Client: The target is UPF0225 protein E5206_04040 from Actinomycetes: MTYPDAGNCPCLSGEQYSGCCGRFHRGDAEAPTAEQLMRSRYSAFVVLDAGYLLRTWHPDTRPAGLELDPAIQWRRLDIVSTSRGGPLDSEGTVEFQAHFRHDGERGVQHETSRFVRVARRWYYLDGVVAA

The starting nanobody is: QVQLQESGGGSVQAGGSLKLSCAASGRTFRKLLAGWFRQAPGQDREFVATIPDFNLIDYADSVKGRFTISRDNAKNTGYLQMNSLKPEDTAVYYCAASRIAFTSRPEDFAYWGQGTQVTVSS

Consultant: All structures and effects of sequence changes discussed here are computed, not measured.

Client: Numbering sequentially along each chain, binder D58 in CDR2 touches target P63 and hydrogen-bonds to the backbone of G65. Does the D58->V variant retain, exceed or fall short of the starting design's binding?

Consultant: It is predicted to exceed it, and becomes the template, the design that further replacements build on. V58 loses the hydrogen bond but stays against P63, while binder N55 trades its earlier bond to target D69 for bonds to that residue's backbone. A nonpolar side chain may suit the proline, or the gain may come from that nearby adjustment.

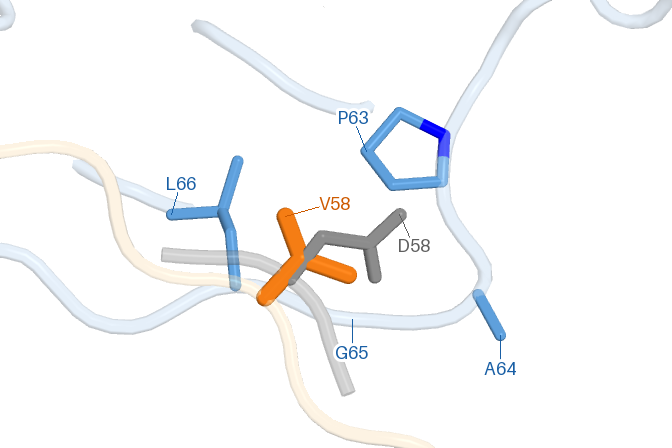
D58->V beside target P63 and G65, with the old side chain gray, the new one orange and target residues blue. Dashes in these pictures mark polar contacts in a single prediction; the description keeps to bonds found in a majority of the models.

Client: Binder A101 in CDR3 lies against target E111 and G127, pairing backbones with G127. What does A101->S do to binding?

Consultant: It weakens predicted binding. Serine keeps the backbone pairing and adds a hydrogen bond to E111, but that may not repay the cost of stripping water from a hydroxyl in a tight space.

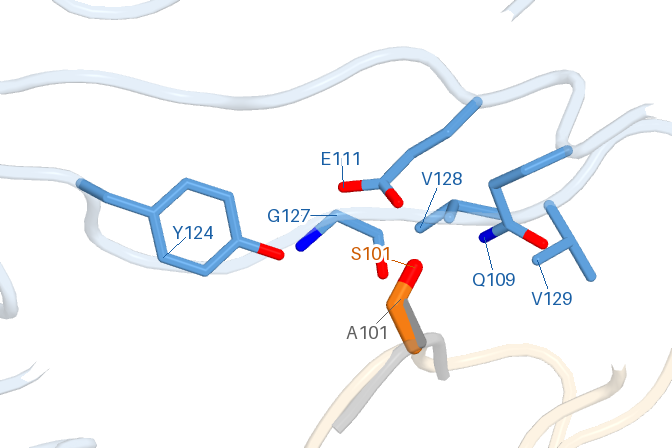
A101->S with target E111 and G127.

Client: In CDR2, N55 touches target L68, D69, I72 and W74, and L56 touches F45, W57, L66 and L68. What is the expected affinity change for N55->W with L56->R?

Consultant: A large decrease, with no reliable bound arrangement predicted. Putting a charge into the hydrophobic patch around L56 is a plausible cause, but the bulky tryptophan could also be responsible.

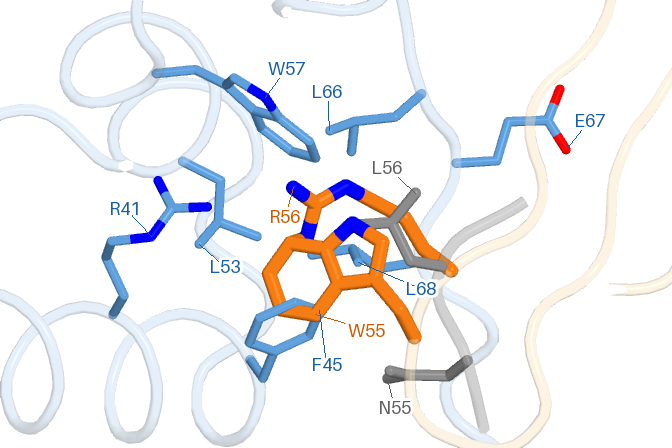
N55->W and L56->R, laid onto the earlier design's pose, near target F45, W57, L66 and L68.

Client: In CDR1, R30 grazes target R106 and G107, and K31 rests against A131. How does R30->Y with K31->I compare with the template?

Consultant: It falls far short in predicted binding. Y30 finds no stable partner, I31 still meets A131, and binder N55 loses touch with target L68. These small contact changes don't explain so large a drop, and neither replacement can be singled out.

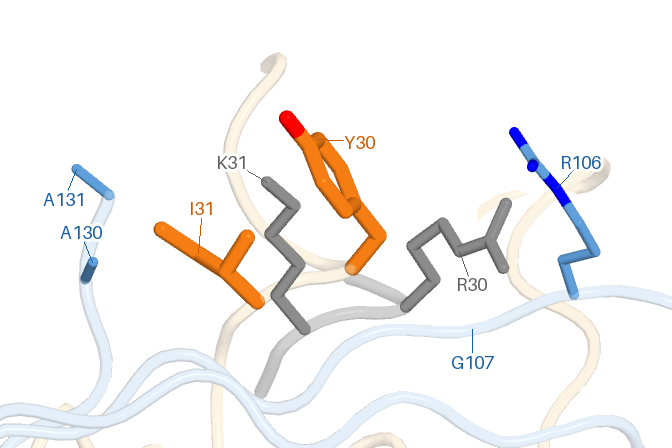
R30->Y and K31->I near target R106, G107 and A131.

Client: Back at binder A101, against target E111 and G127, what does A101->Q do to binding?

Consultant: It sharply weakens modelled binding, and the complex can no longer be placed with confidence. Taken with serine, this suggests little room for anything larger or more polar than alanine where the two backbones meet.

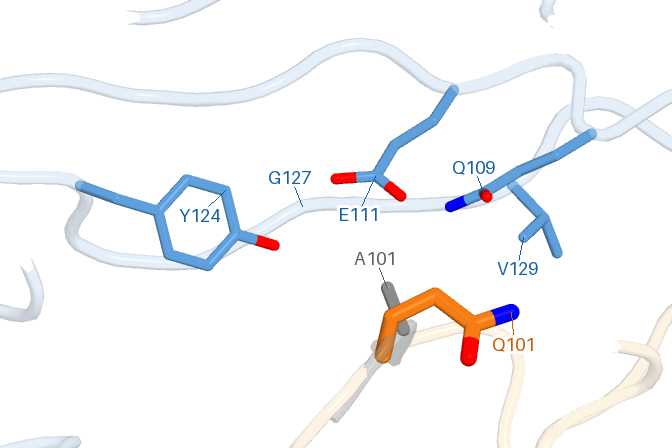
A101->Q with target E111, Y124 and G127.

Client: Binder Y59 in CDR2 leans on target E67. What affinity change is expected for Y59->I?

Consultant: None to speak of, so the template keeps tyrosine. Isoleucine only brushes target G65 and E67, which suggests the ring contributes little.

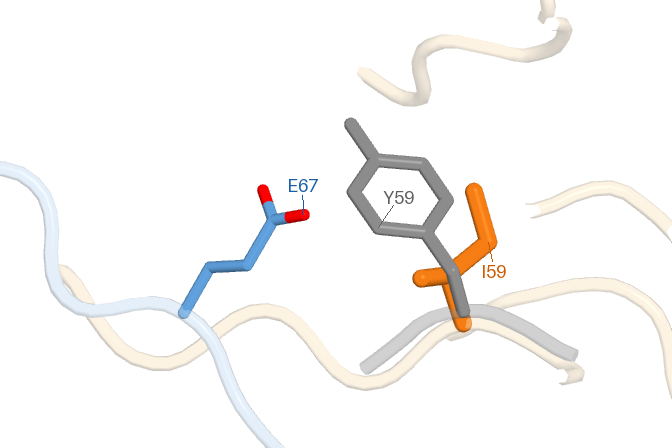
Y59->I beside target E67.

Client: Binder D53 in CDR2 touches F100 on a target strand. Does D53->N retain, exceed or fall short of the template's binding?

Consultant: It exceeds it in the prediction and is carried forward. N53 keeps the F100 contact and adds a hydrogen bond to the backbone of target V108. The amide can donate a hydrogen bond where aspartate cannot, and a neutral group is probably more comfortable beside an aromatic ring.

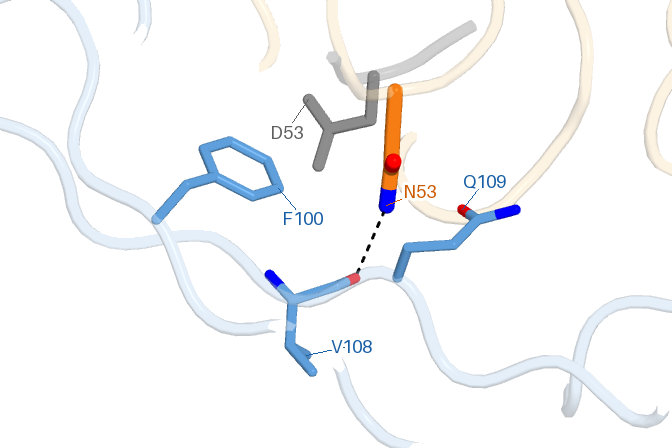
D53->N with target F100 and V108.

Client: Next door, binder F54 sits among target F45, W74, F100 and Q109. What does F54->I do to binding?

Consultant: Nothing notable; predicted binding holds steady, and F54 stays. Isoleucine reaches the same residues, so this largely aromatic pocket appears to need hydrophobic bulk more than a ring. Elsewhere, binder T28 meets target A131, and N55 loses its backbone pairing with target D69.

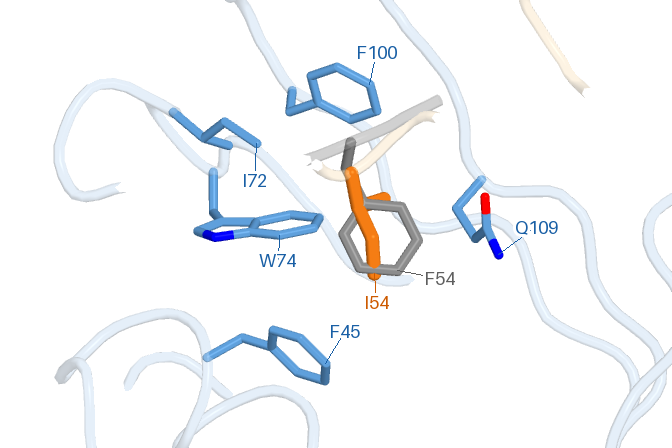
F54->I among target F45, W74, F100 and Q109.

Client: In the template, N55 pairs backbones with target D69 and touches I72, while Y59 lies against E67. What is the expected affinity change for N55->R with Y59->I?

Consultant: An increase, and both replacements enter the template. R55 keeps contact with I72, forms a salt bridge with D69 and reaches target H102 with a hydrogen bond. I59 only skims E67, which binder I57 now rests against. Arginine is the likelier source of the gain, since Y59->I made little difference earlier, but this variant doesn't separate them.

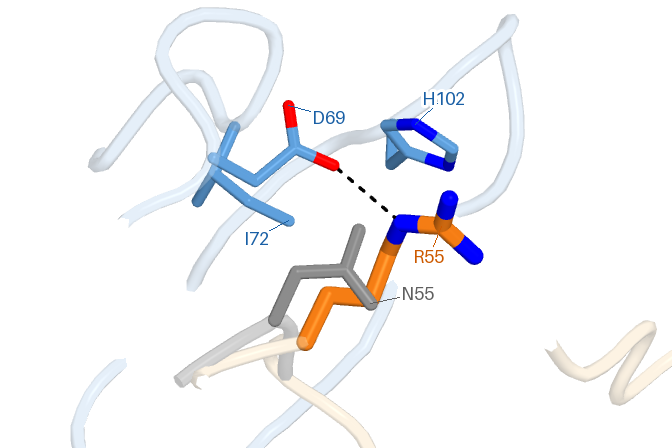
N55->R with target D69, I72 and H102.

Client: R55 now engages target D69, I72 and H102. With I59 kept, how does R55->N compare with the template?

Consultant: Its predicted binding falls short. Asparagine still touches D69 and I72, but the salt bridge and the bond to H102 disappear. This isolates the benefit of arginine, probably a matter of both charge and reach.

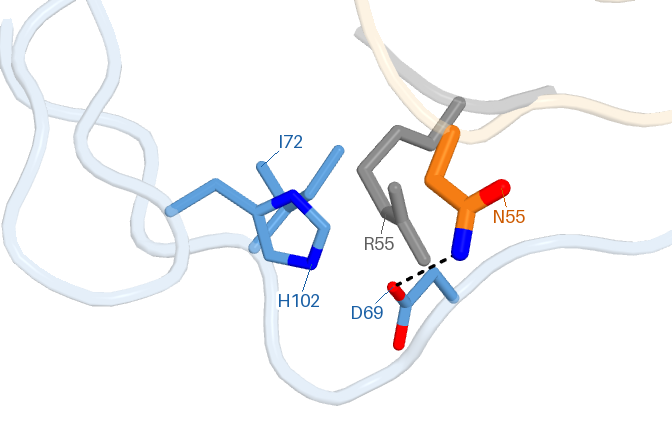
R55->N with target D69, I72 and H102.

Client: Binder V58 rests against target P63. What does reverting it, V58->D, do to binding?

Consultant: Computed binding hardly moves, and valine stays. D58 makes only light contact with P63 and G65. Binder L56 gains target W57, and binder F102 shifts from target Y124 to P63. Valine's early advantage therefore seems to depend on the surrounding sequence.

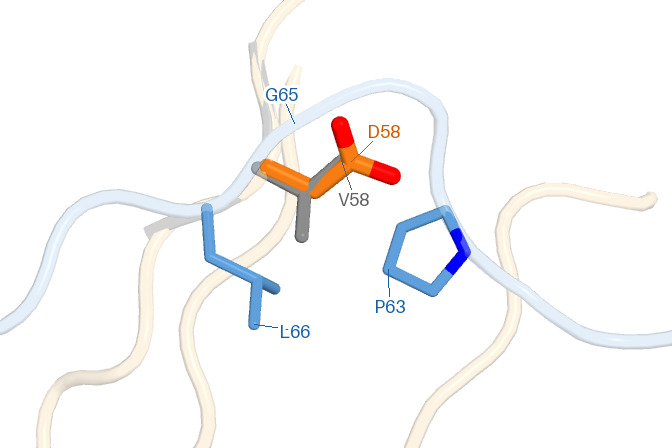
V58->D near target P63 and G65.

Client: Binder R99 in CDR3 lies along target V128 and hydrogen-bonds to the backbone of V129, partly through its own backbone. What affinity change is expected for R99->L?

Consultant: A decrease. The backbone pairing survives, but the V128 contact and the additional bond to V129 go. Arginine's long chain and polar tip apparently both find a use along this strand, and leucine replaces neither.

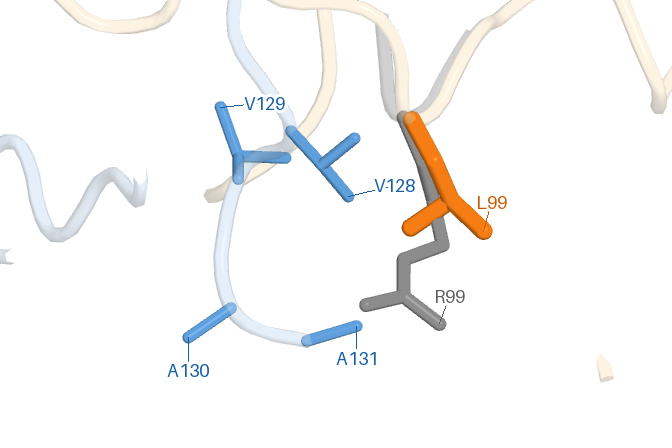
R99->L beside target V128 and V129.

Client: V58 touches target P63, whereas binder F109 in CDR3 has no lasting target contact. Does V58->D with F109->W retain, exceed or fall short of the template's binding?

Consultant: It is predicted to retain it, and the template is unchanged. D58 touches P63 and W109 stays off the target. Binder F102 exchanges target Y124 for P63 and L66, and R99 loses target V128. The outcome matches V58->D alone, so tryptophan seems to add nothing.

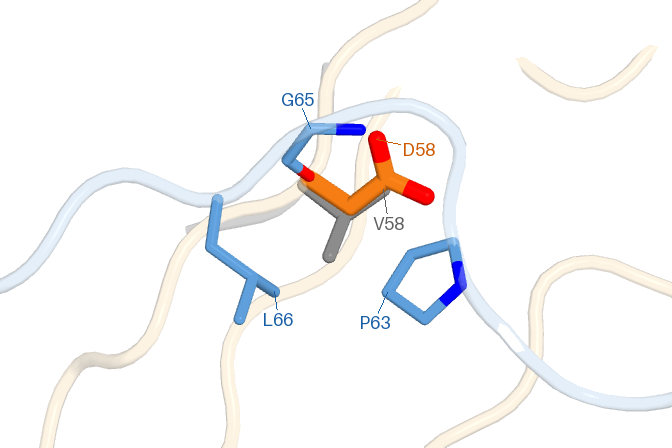
V58->D near target P63, G65 and L66.

Client: With R55 bridging target D69 and H102, and V58 against P63, what does R55->N with V58->D do to binding?

Consultant: It weakens binding in the prediction. N55 regains backbone pairing with D69 but has no salt bridge or bond to H102, and D58 only grazes P63 and G65. The single replacements point to the loss of arginine as the cause.

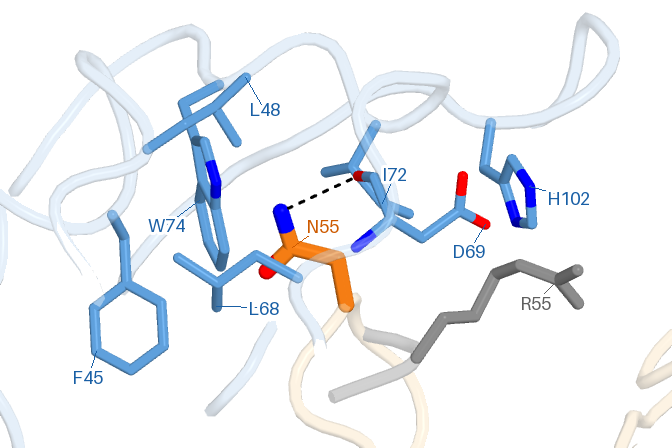
R55->N with target D69, I72 and H102.

Client: Again starting from R55 and its contacts with target D69, I72 and H102, what is the expected affinity change for R55->Q?

Consultant: A decrease. Glutamine pairs backbones with D69 and is long enough to touch H102, but it forms neither the salt bridge nor the hydrogen bond to the histidine. Binder N53 also loses target F100. Reaching H102 is apparently not enough.

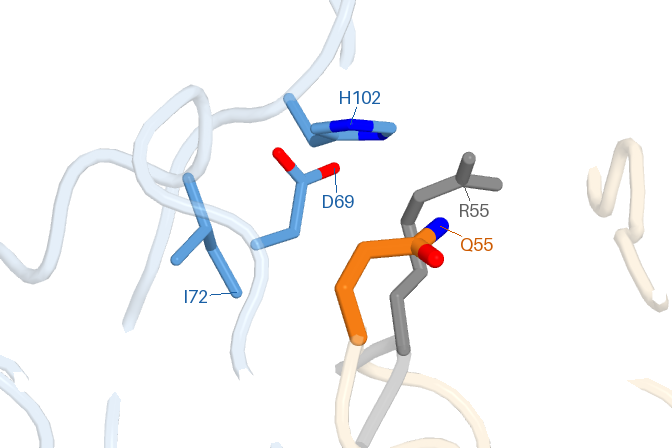
R55->Q with target D69, I72 and H102.

Client: Binder T28 in CDR1 has no consistent partner, while R55 holds target D69, I72 and H102. How does T28->I with R55->K compare with the template?

Consultant: It is predicted to fall short. I28 picks up target A131, but K55 touches only H102 and makes no salt bridge despite its charge. Arginine's broad guanidinium group may be what spans D69 and H102, although a cost from T28->I can't be excluded.

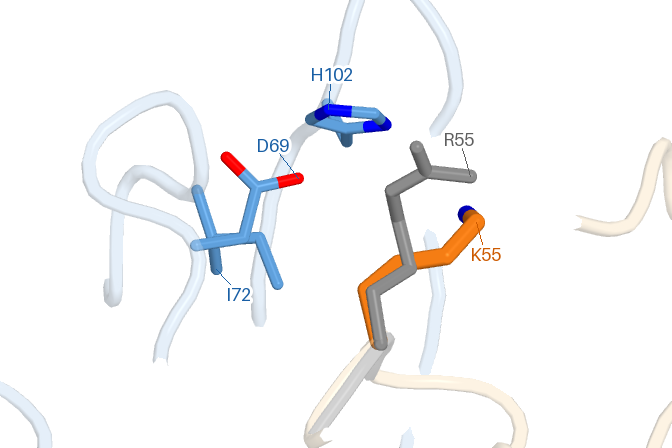
R55->K with target D69, I72 and H102.

Client: Binder L56 nestles against target F45, L66 and L68. What does L56->I do to binding?

Consultant: It weakens modelled binding. Isoleucine touches the same residues, so the contacts don't explain the loss. Branching closer to the backbone may simply fit less well.

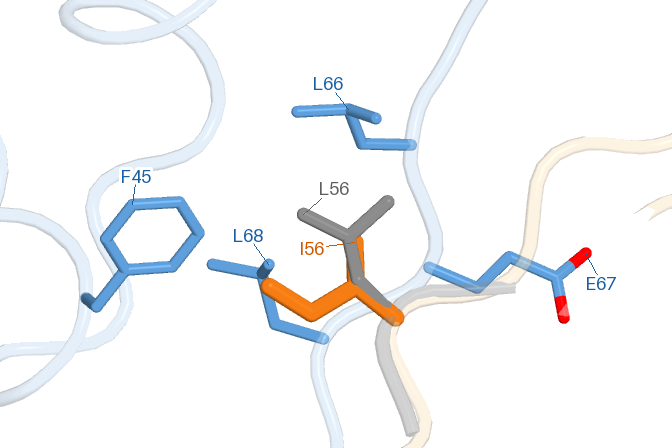
L56->I among target F45, L66 and L68.

Client: Which design comes out best overall?

Consultant: The template carrying D53->N, N55->R, D58->V and Y59->I. Its predicted binding is far better than the starting design's, and its interface is modelled with confidence.

Its sequence is: QVQLQESGGGSVQAGGSLKLSCAASGRTFRKLLAGWFRQAPGQDREFVATIPNFRLIVIADSVKGRFTISRDNAKNTGYLQMNSLKPEDTAVYYCAASRIAFTSRPEDFAYWGQGTQVTVSS

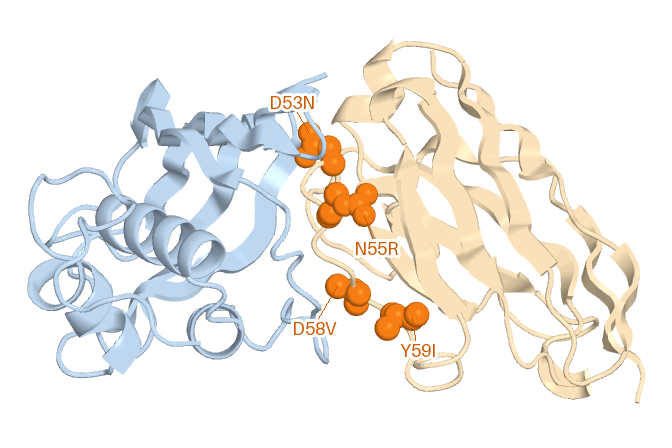
The whole final complex, with the target pale blue, the binder pale orange and side chains that differ from the start as orange spheres.

Client: What does this target want from a binder?

Consultant: The predictions favor a hydrophobic CDR2 center flanked by specific polar contacts. Binder position 54 takes phenylalanine or isoleucine against target F45, W74 and F100, while 56 prefers leucine against F45, L66 and L68. Position 53 favors neutral asparagine, bonding to the backbone of target V108, and 55 favors arginine, linking target D69 and H102. Binder I57 pairs backbones with target E67, and 58 and 59 are more forgiving.

In CDR3, they favor arginine at 99 along target V128 and V129, and a small alanine at 101 against G127. Binder F102 covers target W57 and Y124, though no variant tests it.

They argue against larger or polar side chains at 101, leucine at 99, isoleucine at 56 and giving up arginine at 55. The pairs N55->W with L56->R and R30->Y with K31->I are also best avoided, as both bring large predicted losses.